The target is a bacterial methionine–tRNA ligase, the enzyme that attaches methionine to its tRNA, and the sequence here may cover just one domain. The binding site spans a short stretch of strand and several loops, mixing positively charged and hydrophobic side chains.

Target sequence: MEFKPEITLKDFEKLDIRVATVLEASVVEGSDKLIRLVFDLGNGVKRQILTGMAKWYSPLDCIGKQTLILANLAPRKMMGLFSEGMLLSVGSDNNSKPILILLEDKVENGEEVH

Starting design, a 72-residue minibinder: MSEEKKRKMEEMKRRVEEMAEKAKTEDEADDAFYQAWVFGEDNAGDSPMYTWFLSLLNDVFDELLEKLKKKQ

The two are predicted to dock like this:
């Protein structure tokens, strides 16, 4: 096992990782790989994220799940839609089901991971 | 890092750069980004390579989109 190079706490502080709940989920027309998710970050704040989970998950599987997102990626347009962050998951190889990181207990949406 | 992994990474980089070079408009660049992302989903075999690939993908296409916006 090889770890990534060392970083400082200042490097970690650059990442805005938030607790968020899936409010909406839908297929992405023309893609058999992407699911569109709309996350609730609390206080009326929402983030749309496109994620490559369609092979293993349906939109219905995602709704209501509370998970972790990286909220401060620059937006990226794919298939006519903007992705405004990244869903954190485990098992990101080309044939493994991405495993969602779910919280042990419910917390307020928008809580910062530290 | 093995020589085999190095060669695969260079080949994937070349493929992404080729896809980006073909795009002459922002709409074509968005399509090319998605196709390159699909290529990475199908070909990056482990987590470190996938992370590297996503970084490469974003770097290449950020540069492309900046160039295309300047032509407008």
């Amino acid at each position: 096992m090889e770890f990534k190079p060392e970083i400082t706490l200042k490097d970690f502080e650059k990442l805005d990782i938030r607790v968020a709940t899936v409010l909406e989920a839908s297929v992405v027309e023309g893609s058999d790989k992407l699911i569109r998710l709309v996350f609730d970050l609390g206080n009326g704040v929402k983030r749309q994220i496109l994620t490559g989970m369609a092979k293993w998950y349906s939109p219905l599987d995602c709704i209501g799940k509370q998970t972790l997102i990286l909220a401060n990626l620059a937006p990226r347009k794919m298939m006519g839609l903007f992705s405004e962050g990244m869903l954190l998951s485990v098992g990101s190889d080309n044939n493994s089901k991405p495993i969602l990181i779910l919280l042990e207990d419910k917390v307020e949406n928008g809580e910062e991971v530290h | 890092m093995s020589e085999e992994k190095k060669r695969k990474m260079e080949e994937m980089k070349r493929r992404v750069e080729e896809m980006a070079e073909k795009a002459k408009t922002e709409d074509e660049a968005d399509d090319a980004f998605y196709q390159a992302w699909v290529f990475g989903e199908d070909n990056a075999g482990d987590s470190p390579m996938y992370t590297w690939f996503l970084s490469l993908l974003n770097d290449v296409f950020d540069e492309l989109l900046e160039k295309l916006k300047k032509k407008q």

The binder's second helix initially faces the target's Ser31, Lys33, Leu34, Gly52, Asn94 and the stretch from Arg76 to Met79. Its third helix reaches the target's Arg76 and Ser92.

All structures and binding outcomes here come from a predictive model, not from experiments. Each step makes substitutions in the template, the best binder design so far, and is compared with it.

What happens when glutamate 41 is changed to alanine and aspartate 42 to tyrosine?

Prediction: The variant ranks lower. In the template's second helix, Glu41 only grazes the target, while Asp42 forms a salt bridge with target Lys33 and a backbone hydrogen bond with target Asn94. The model cannot place the variant reliably, but losing the acid beside that lysine is a plausible cause.

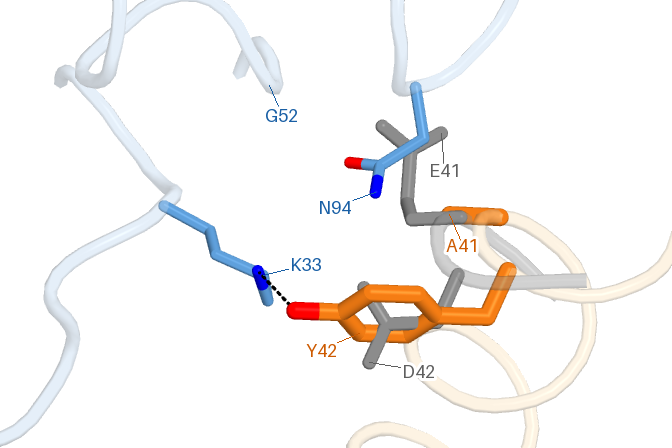
Aspartate 42 to tyrosine and glutamate 41 to alanine near target Lys33, Gly52 and Asn94, with old side chains gray, new ones orange and target residues blue. The close-ups each come from a single predicted structure, whose polar contacts are dashed; some don't hold up in repeat predictions, and the text doesn't count them.

How does the design fare with aspartate 42 to serine and glycine 45 to lysine?

Prediction: It is inferior by the score. Ser42, short and neutral, loses the salt bridge to target Lys33 and merely brushes target Asn94. Loop position 45 stays at the fringe of target Asp93, so the new lysine offers little visible compensation.

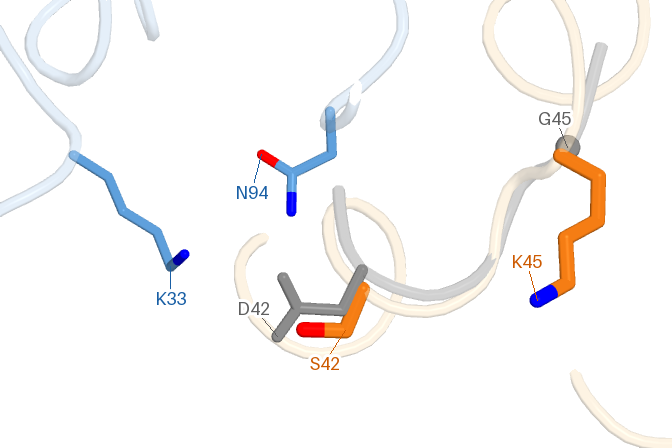
Aspartate 42 to serine and glycine 45 to lysine, with target Lys33 and Asn94.

What follows from asparagine 43 to glutamate and aspartate 62 to serine?

Prediction: This design is far less likely to bind, by the model, and has no dependable placement. Asn43 hardly reaches target Asn94, whereas Asp62, on the third helix, pairs with target Arg76. Removing that charge pair with nothing to replace it may hurt, though the added glutamate could also contribute.

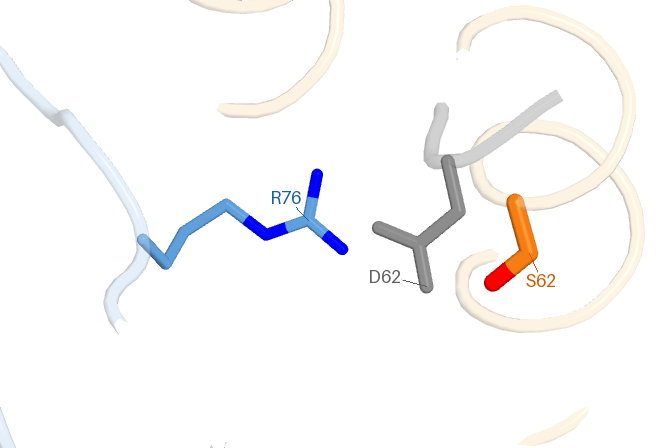
Aspartate 62 to serine, with target Arg76.

What is the effect of phenylalanine 33 to alanine with alanine 44 to arginine?

Prediction: The pair ranks lower. The loop gains contacts: Arg44, unlike the alanine, lies along target Ser92, Asp93 and Asn94 and hydrogen bonds to the Ser92 backbone. On the second helix, however, Ala33 cannot cover target Arg76 and Met78 as the phenyl ring does, and that loss probably outweighs the gain.

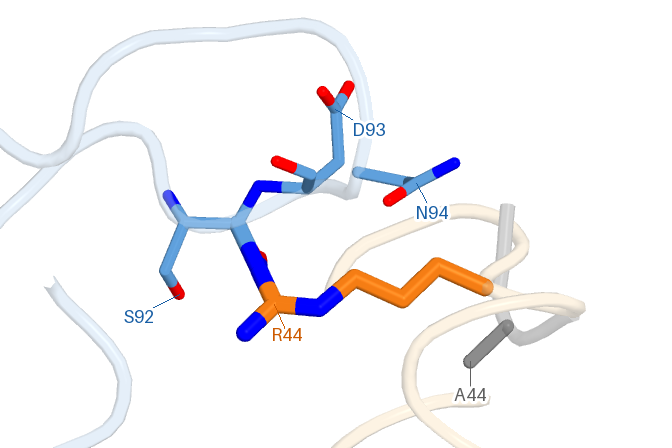
Alanine 44 to arginine, with target Ser92, Asp93 and Asn94.

How do aspartate 42 to glutamate and aspartate 62 to glutamate compare with the template?

Prediction: The result is inferior by the score. Both salt bridges, to target Lys33 and Arg76, survive, as does the backbone bond to target Asn94, so the contacts do not explain the drop. Longer, more flexible acids may be costlier to hold in place.

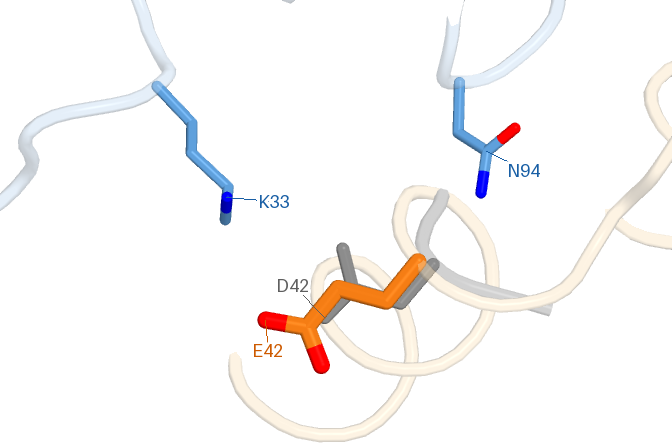
Aspartate 42 to glutamate, with target Lys33 and Asn94.

Where do tyrosine 34 to histidine and leucine 65 to alanine leave the design?

Prediction: It ranks far lower, and its position on the target is uncertain. Tyr34 hydrogen bonds to target Ser31 and nestles against target Leu34, Met78 and Met79, a greasy patch that the smaller, more polar histidine probably suits poorly. Leu65 only skims target Arg76, but trimming it may add to the loss.

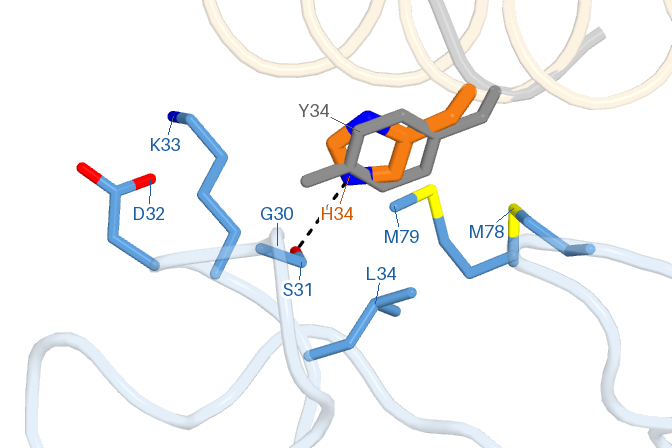
Tyrosine 34 to histidine, with target Ser31, Leu34, Met78, Met79 and their neighbours.

What comes of proline 48 to arginine and asparagine 58 to tyrosine?

Prediction: The design is more likely to bind, by the model, and becomes the template. Both substitutions lie in the third helix. Arg48 hydrogen bonds to the backbone of target Glu2, where proline makes no lasting contact. Tyr58 trades asparagine's hydrogen bond to target Arg76 for packing against that arginine and target Leu73. Either addition, or both, could be responsible.

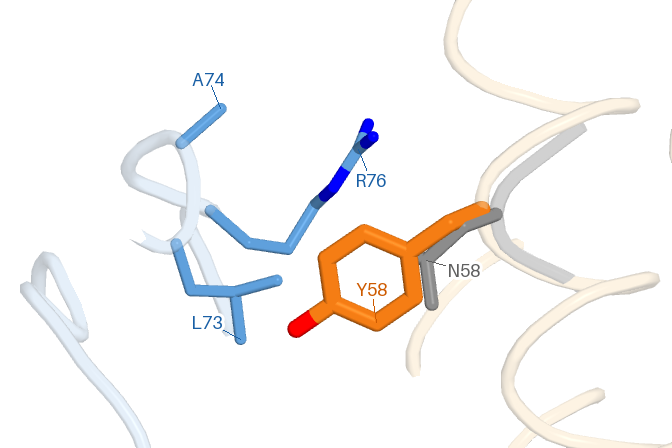
Asparagine 58 to tyrosine, with target Leu73, Ala74 and Arg76.

What happens with valine 38 to glutamate and valine 60 to isoleucine?

Prediction: The variant ranks about level, and the template stays. Glu38 keeps valine's packing on target Lys33 and adds a salt bridge, but it also approaches the negative target Asp32, and binder Glu41 loses a backbone bond to target Asn94. These effects may cancel. Position 60 has no steady contact with either side chain.

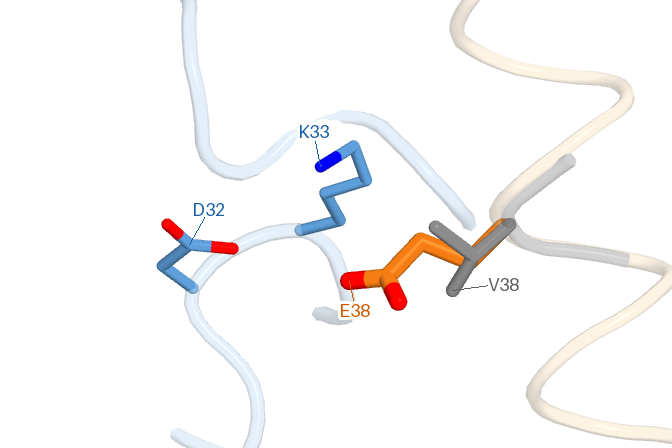
Valine 38 to glutamate, with target Asp32 and Lys33.

How does the design respond to tryptophan 37 to aspartate together with valine 38 to glutamate?

Prediction: It is far inferior by the score, with no reliable bound arrangement. Trp37 spreads its broad ring over target Lys33, Leu34, Gly52 and Met78, which a small charged side chain cannot do. Since Glu38 is tolerated in the previous step, losing the tryptophan is the likelier cause.

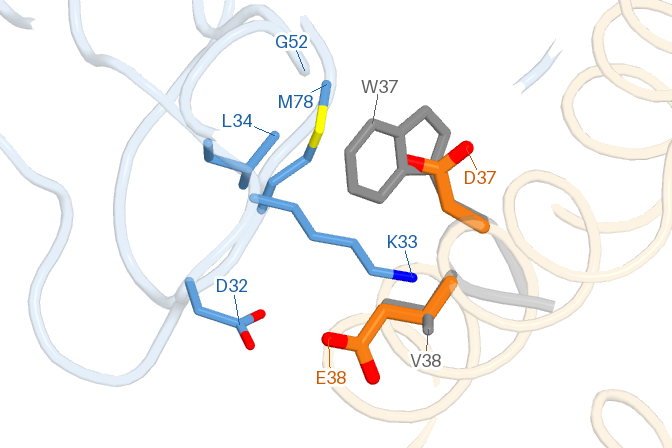
Tryptophan 37 to aspartate and valine 38 to glutamate, with target Asp32, Lys33, Leu34, Gly52 and Met78.

What do arginine 48 to tryptophan and aspartate 62 to glutamine bring?

Prediction: Together they rank lower. Trp48 rests against target Lys4 but gives up the hydrogen bond to the target Glu2 backbone. Gln62 still reaches target Arg76, with a neutral hydrogen bond replacing the salt bridge. Either exchange could account for the decline.

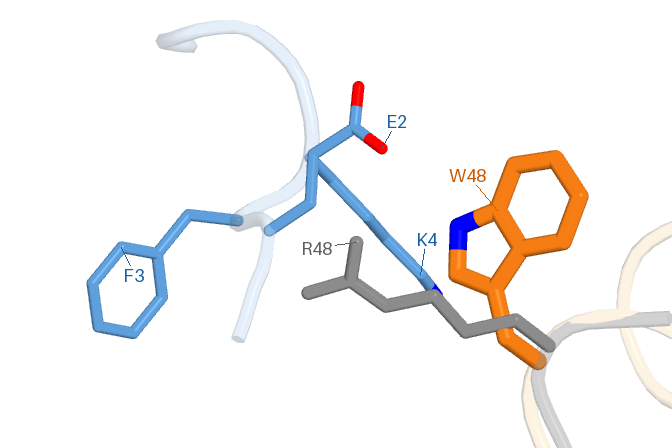
Arginine 48 to tryptophan, with target Glu2, Phe3 and Lys4.

What is the outcome of glutamate 41 to arginine and asparagine 43 to lysine?

Prediction: The design is about as likely to bind, by the model, and is not kept. Arg41 lies against target Lys33 as glutamate does, exchanging a backbone bond with target Asn94 for a hydrogen bond to the target Gly52 backbone. Lys43 makes no stable contact. Binder Asp42 loses its salt bridge and Tyr34 its contact with target Met78, so neither seems essential in this setting.

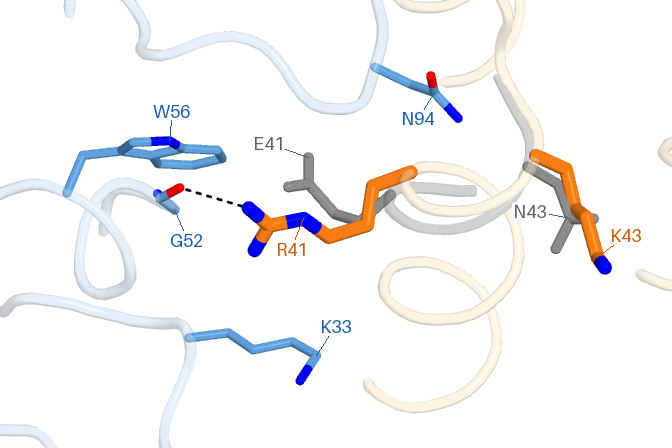
Glutamate 41 to arginine and asparagine 43 to lysine, with target Lys33, Gly52, Trp56 and Asn94.

How do phenylalanine 33 to arginine and aspartate 62 to phenylalanine perform?

Prediction: The variant ranks far lower. Arg33 hydrogen bonds to the target Lys77 backbone but leaves target Met78 and sets a positive charge against target Arg76. Phe62 drops the salt bridge and finds no partner. Binder Tyr58 shifts from target Arg76 to Ala74, and Tyr34 packs less on target Ser31. The poorer surroundings of Arg76 probably matter.

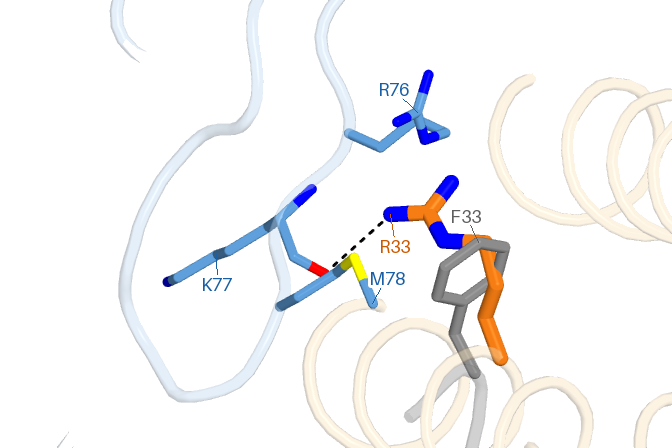
Phenylalanine 33 to arginine, with target Arg76, Lys77 and Met78.

What results from tryptophan 37 to lysine and leucine 65 to lysine?

Prediction: Binding is far less likely, by the model, which settles on no clear placement. Lys37 lacks the flat surface that covers target Leu34, Gly52 and Met78. The new positive charges also fall at positions facing target Lys33 and Arg76, where repulsion is plausible.

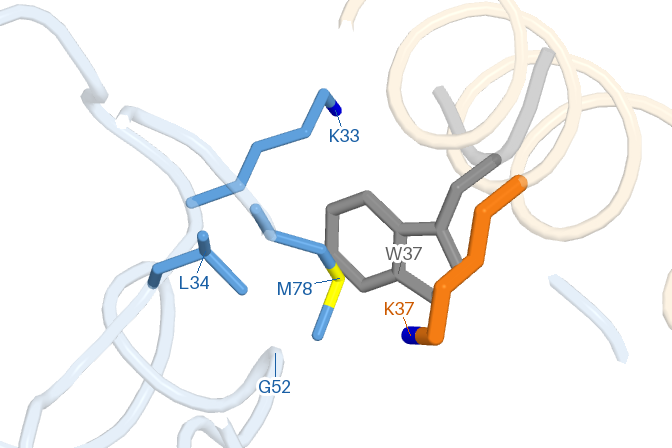
Tryptophan 37 to lysine, with target Lys33, Leu34, Gly52 and Met78.

What about phenylalanine 33 to glutamate with tyrosine 34 to leucine?

Prediction: This pair is far inferior by the score and cannot be positioned with confidence. It removes both rings from around target Met78, along with the hydroxyl that bonds to target Ser31. Glutamate might seem a match for target Arg76, but the lost aromatic packing appears to count for more.

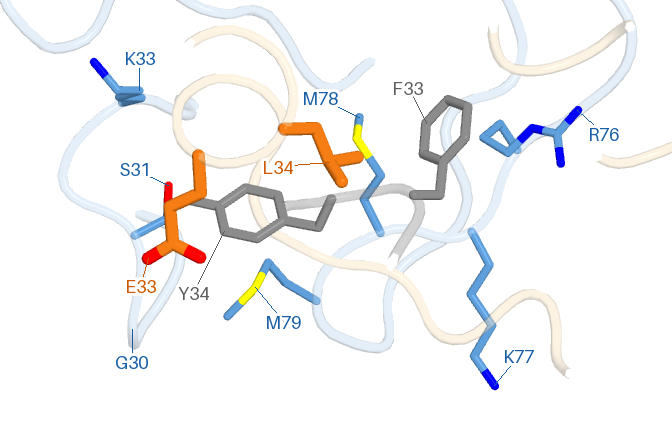
Tyrosine 34 to leucine and phenylalanine 33 to glutamate, laid onto the earlier design's pose, with target Ser31, Arg76, Met78, Met79 and their neighbours.

How does the design do with glutamate 41 to glutamine and arginine 48 to methionine?

Prediction: It ranks lower. Gln41 loses the packing on target Lys33 and the backbone bond to target Asn94, while binder Tyr34 packs less on target Ser31. Met48 has no hydrogen bond donor in its side chain and leaves target Glu2. As with Trp48, the loss suggests that arginine helps here, though neither step isolates it.

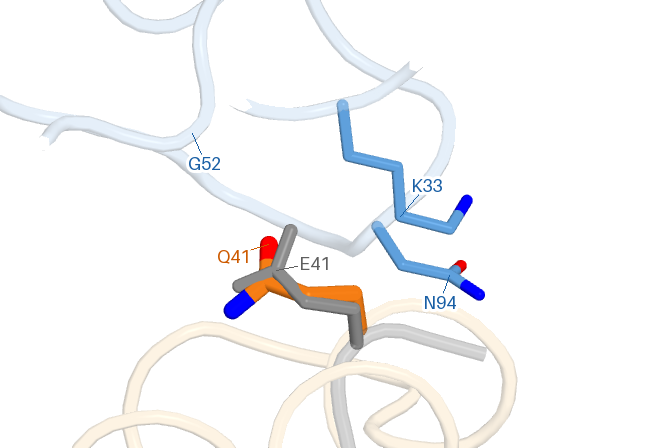
Glutamate 41 to glutamine, with target Lys33, Gly52 and Asn94.

What follows when phenylalanine 33 goes to leucine and aspartate 42 to asparagine?

Prediction: These mild substitutions leave the design less likely to bind, by the model. Leu33 still meets target Met78 but no longer Arg76, and binder Asp30 slips off target Lys77. Asn42 keeps the backbone bond to target Asn94 but holds target Lys33 with only a hydrogen bond. Both the ring and the charge may contribute.

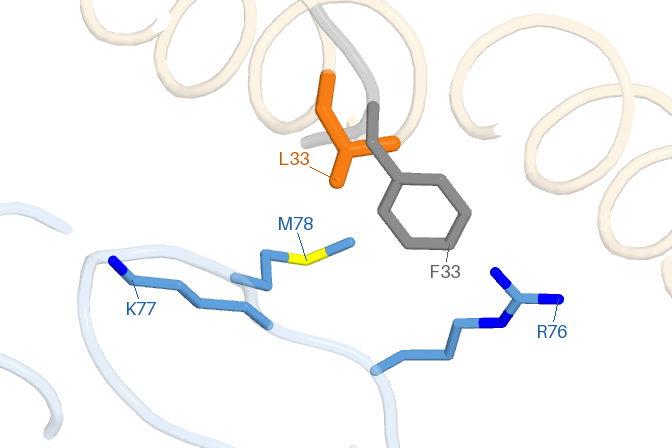
Phenylalanine 33 to leucine, with target Arg76, Lys77 and Met78.

What is the effect of aspartate 62 to threonine and leucine 65 to tyrosine?

Prediction: The design is superior by the score and becomes the template. Thr62 replaces the salt bridge to target Arg76 with a hydrogen bond, and Tyr65 packs against that arginine, which leucine hardly reaches. Binder Tyr58 gains a backbone hydrogen bond to it too, although Tyr34 packs less on target Ser31. Aromatic rings suit arginine's flat, charged end, which may explain why the acid can go here when other replacements at 62, made without Tyr65, rank lower.

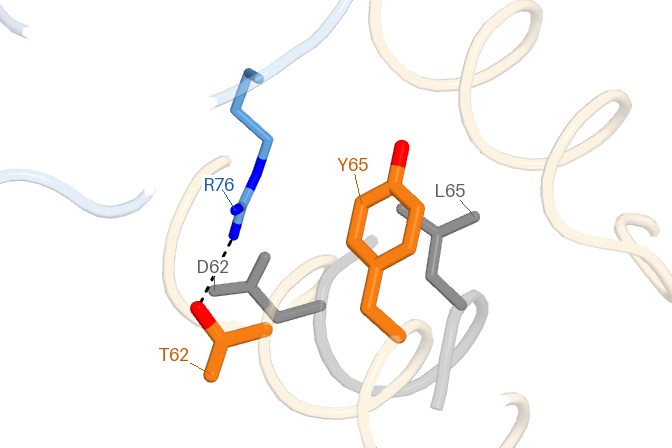
Aspartate 62 to threonine and leucine 65 to tyrosine, with target Arg76.

What do glutamate 41 to aspartate and phenylalanine 53 to tyrosine do?

Prediction: The variant is comparable by the score, so the template stands. Asp41 adds a salt bridge to the existing packing on target Lys33, and binder Ser47 gains a backbone bond with target Ser92. Position 53 stays out of steady contact. The new bonds bring no evident benefit, perhaps because Asp42 already pairs with that lysine.

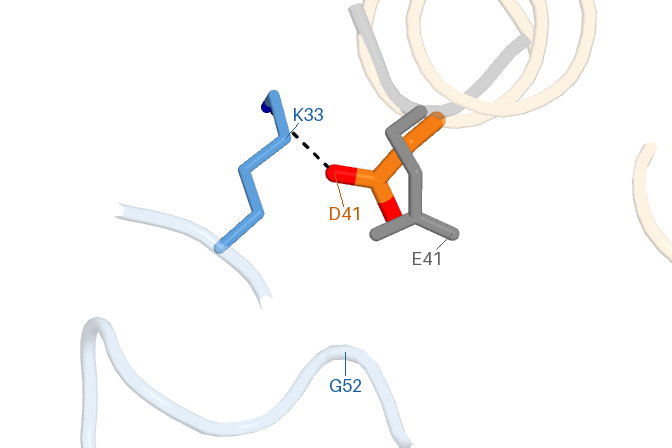
Glutamate 41 to aspartate, with target Lys33 and Gly52.

How do tyrosine 34 to phenylalanine and glycine 45 to serine fare?

Prediction: They rank lower. Phe34 preserves the packing on target Leu34, Met78 and Met79 but lacks the hydroxyl for target Ser31. Ser45, like glycine, only brushes target Asp93 and Asn94. The missing hydrogen bond is the clearest explanation, although replacing a loop glycine could also strain the binder.

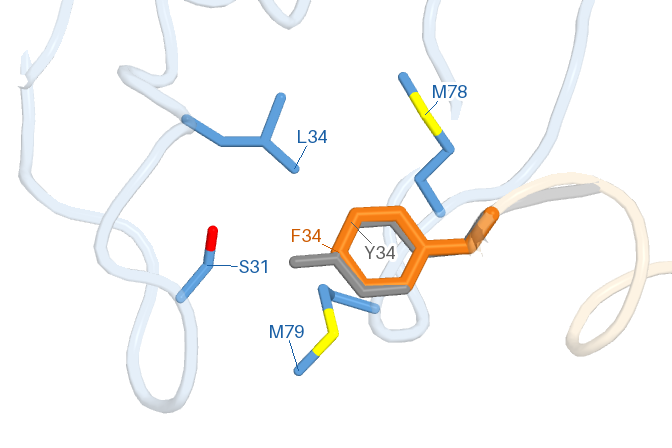
Tyrosine 34 to phenylalanine, with target Ser31, Leu34, Met78 and Met79.

The best design overall carries proline 48 to arginine, asparagine 58 to tyrosine, aspartate 62 to threonine and leucine 65 to tyrosine. It ranks far higher than the start, and its interface is predicted with confidence.

Final sequence: MSEEKKRKMEEMKRRVEEMAEKAKTEDEADDAFYQAWVFGEDNAGDSRMYTWFLSLLYDVFTELYEKLKKKQ

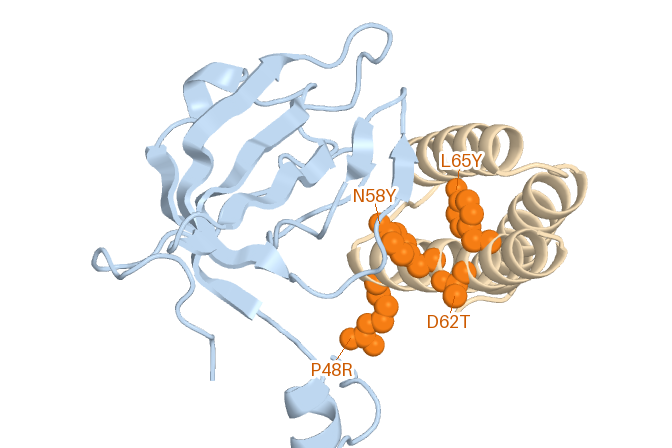
The final complex, with the target pale blue, the binder pale orange and side chains that differ from the start as orange spheres.

Substitutions come in pairs, so preferences at single positions are inferences. On the second helix, the predictions favor an aromatic core: Phe33 against target Arg76 and Met78, Trp37 across target Lys33, Leu34, Gly52 and Met78, and Tyr34 on the target's leucine and methionines, with its hydroxyl toward Ser31. They also favor a short acid at 42 facing target Lys33, while positions 38 and 41 tolerate some variation.

On the third helix, the predictions favor surrounding target Arg76 with tyrosines at 58 and 65 and a small hydrogen bonding residue at 62, with arginine at 48 reaching the target Glu2 backbone. They weigh against shrinking or charging the aromatic core and against removing the acid at 62 without other support for target Arg76, and they show no clear gain from extra salt bridges to target Lys33.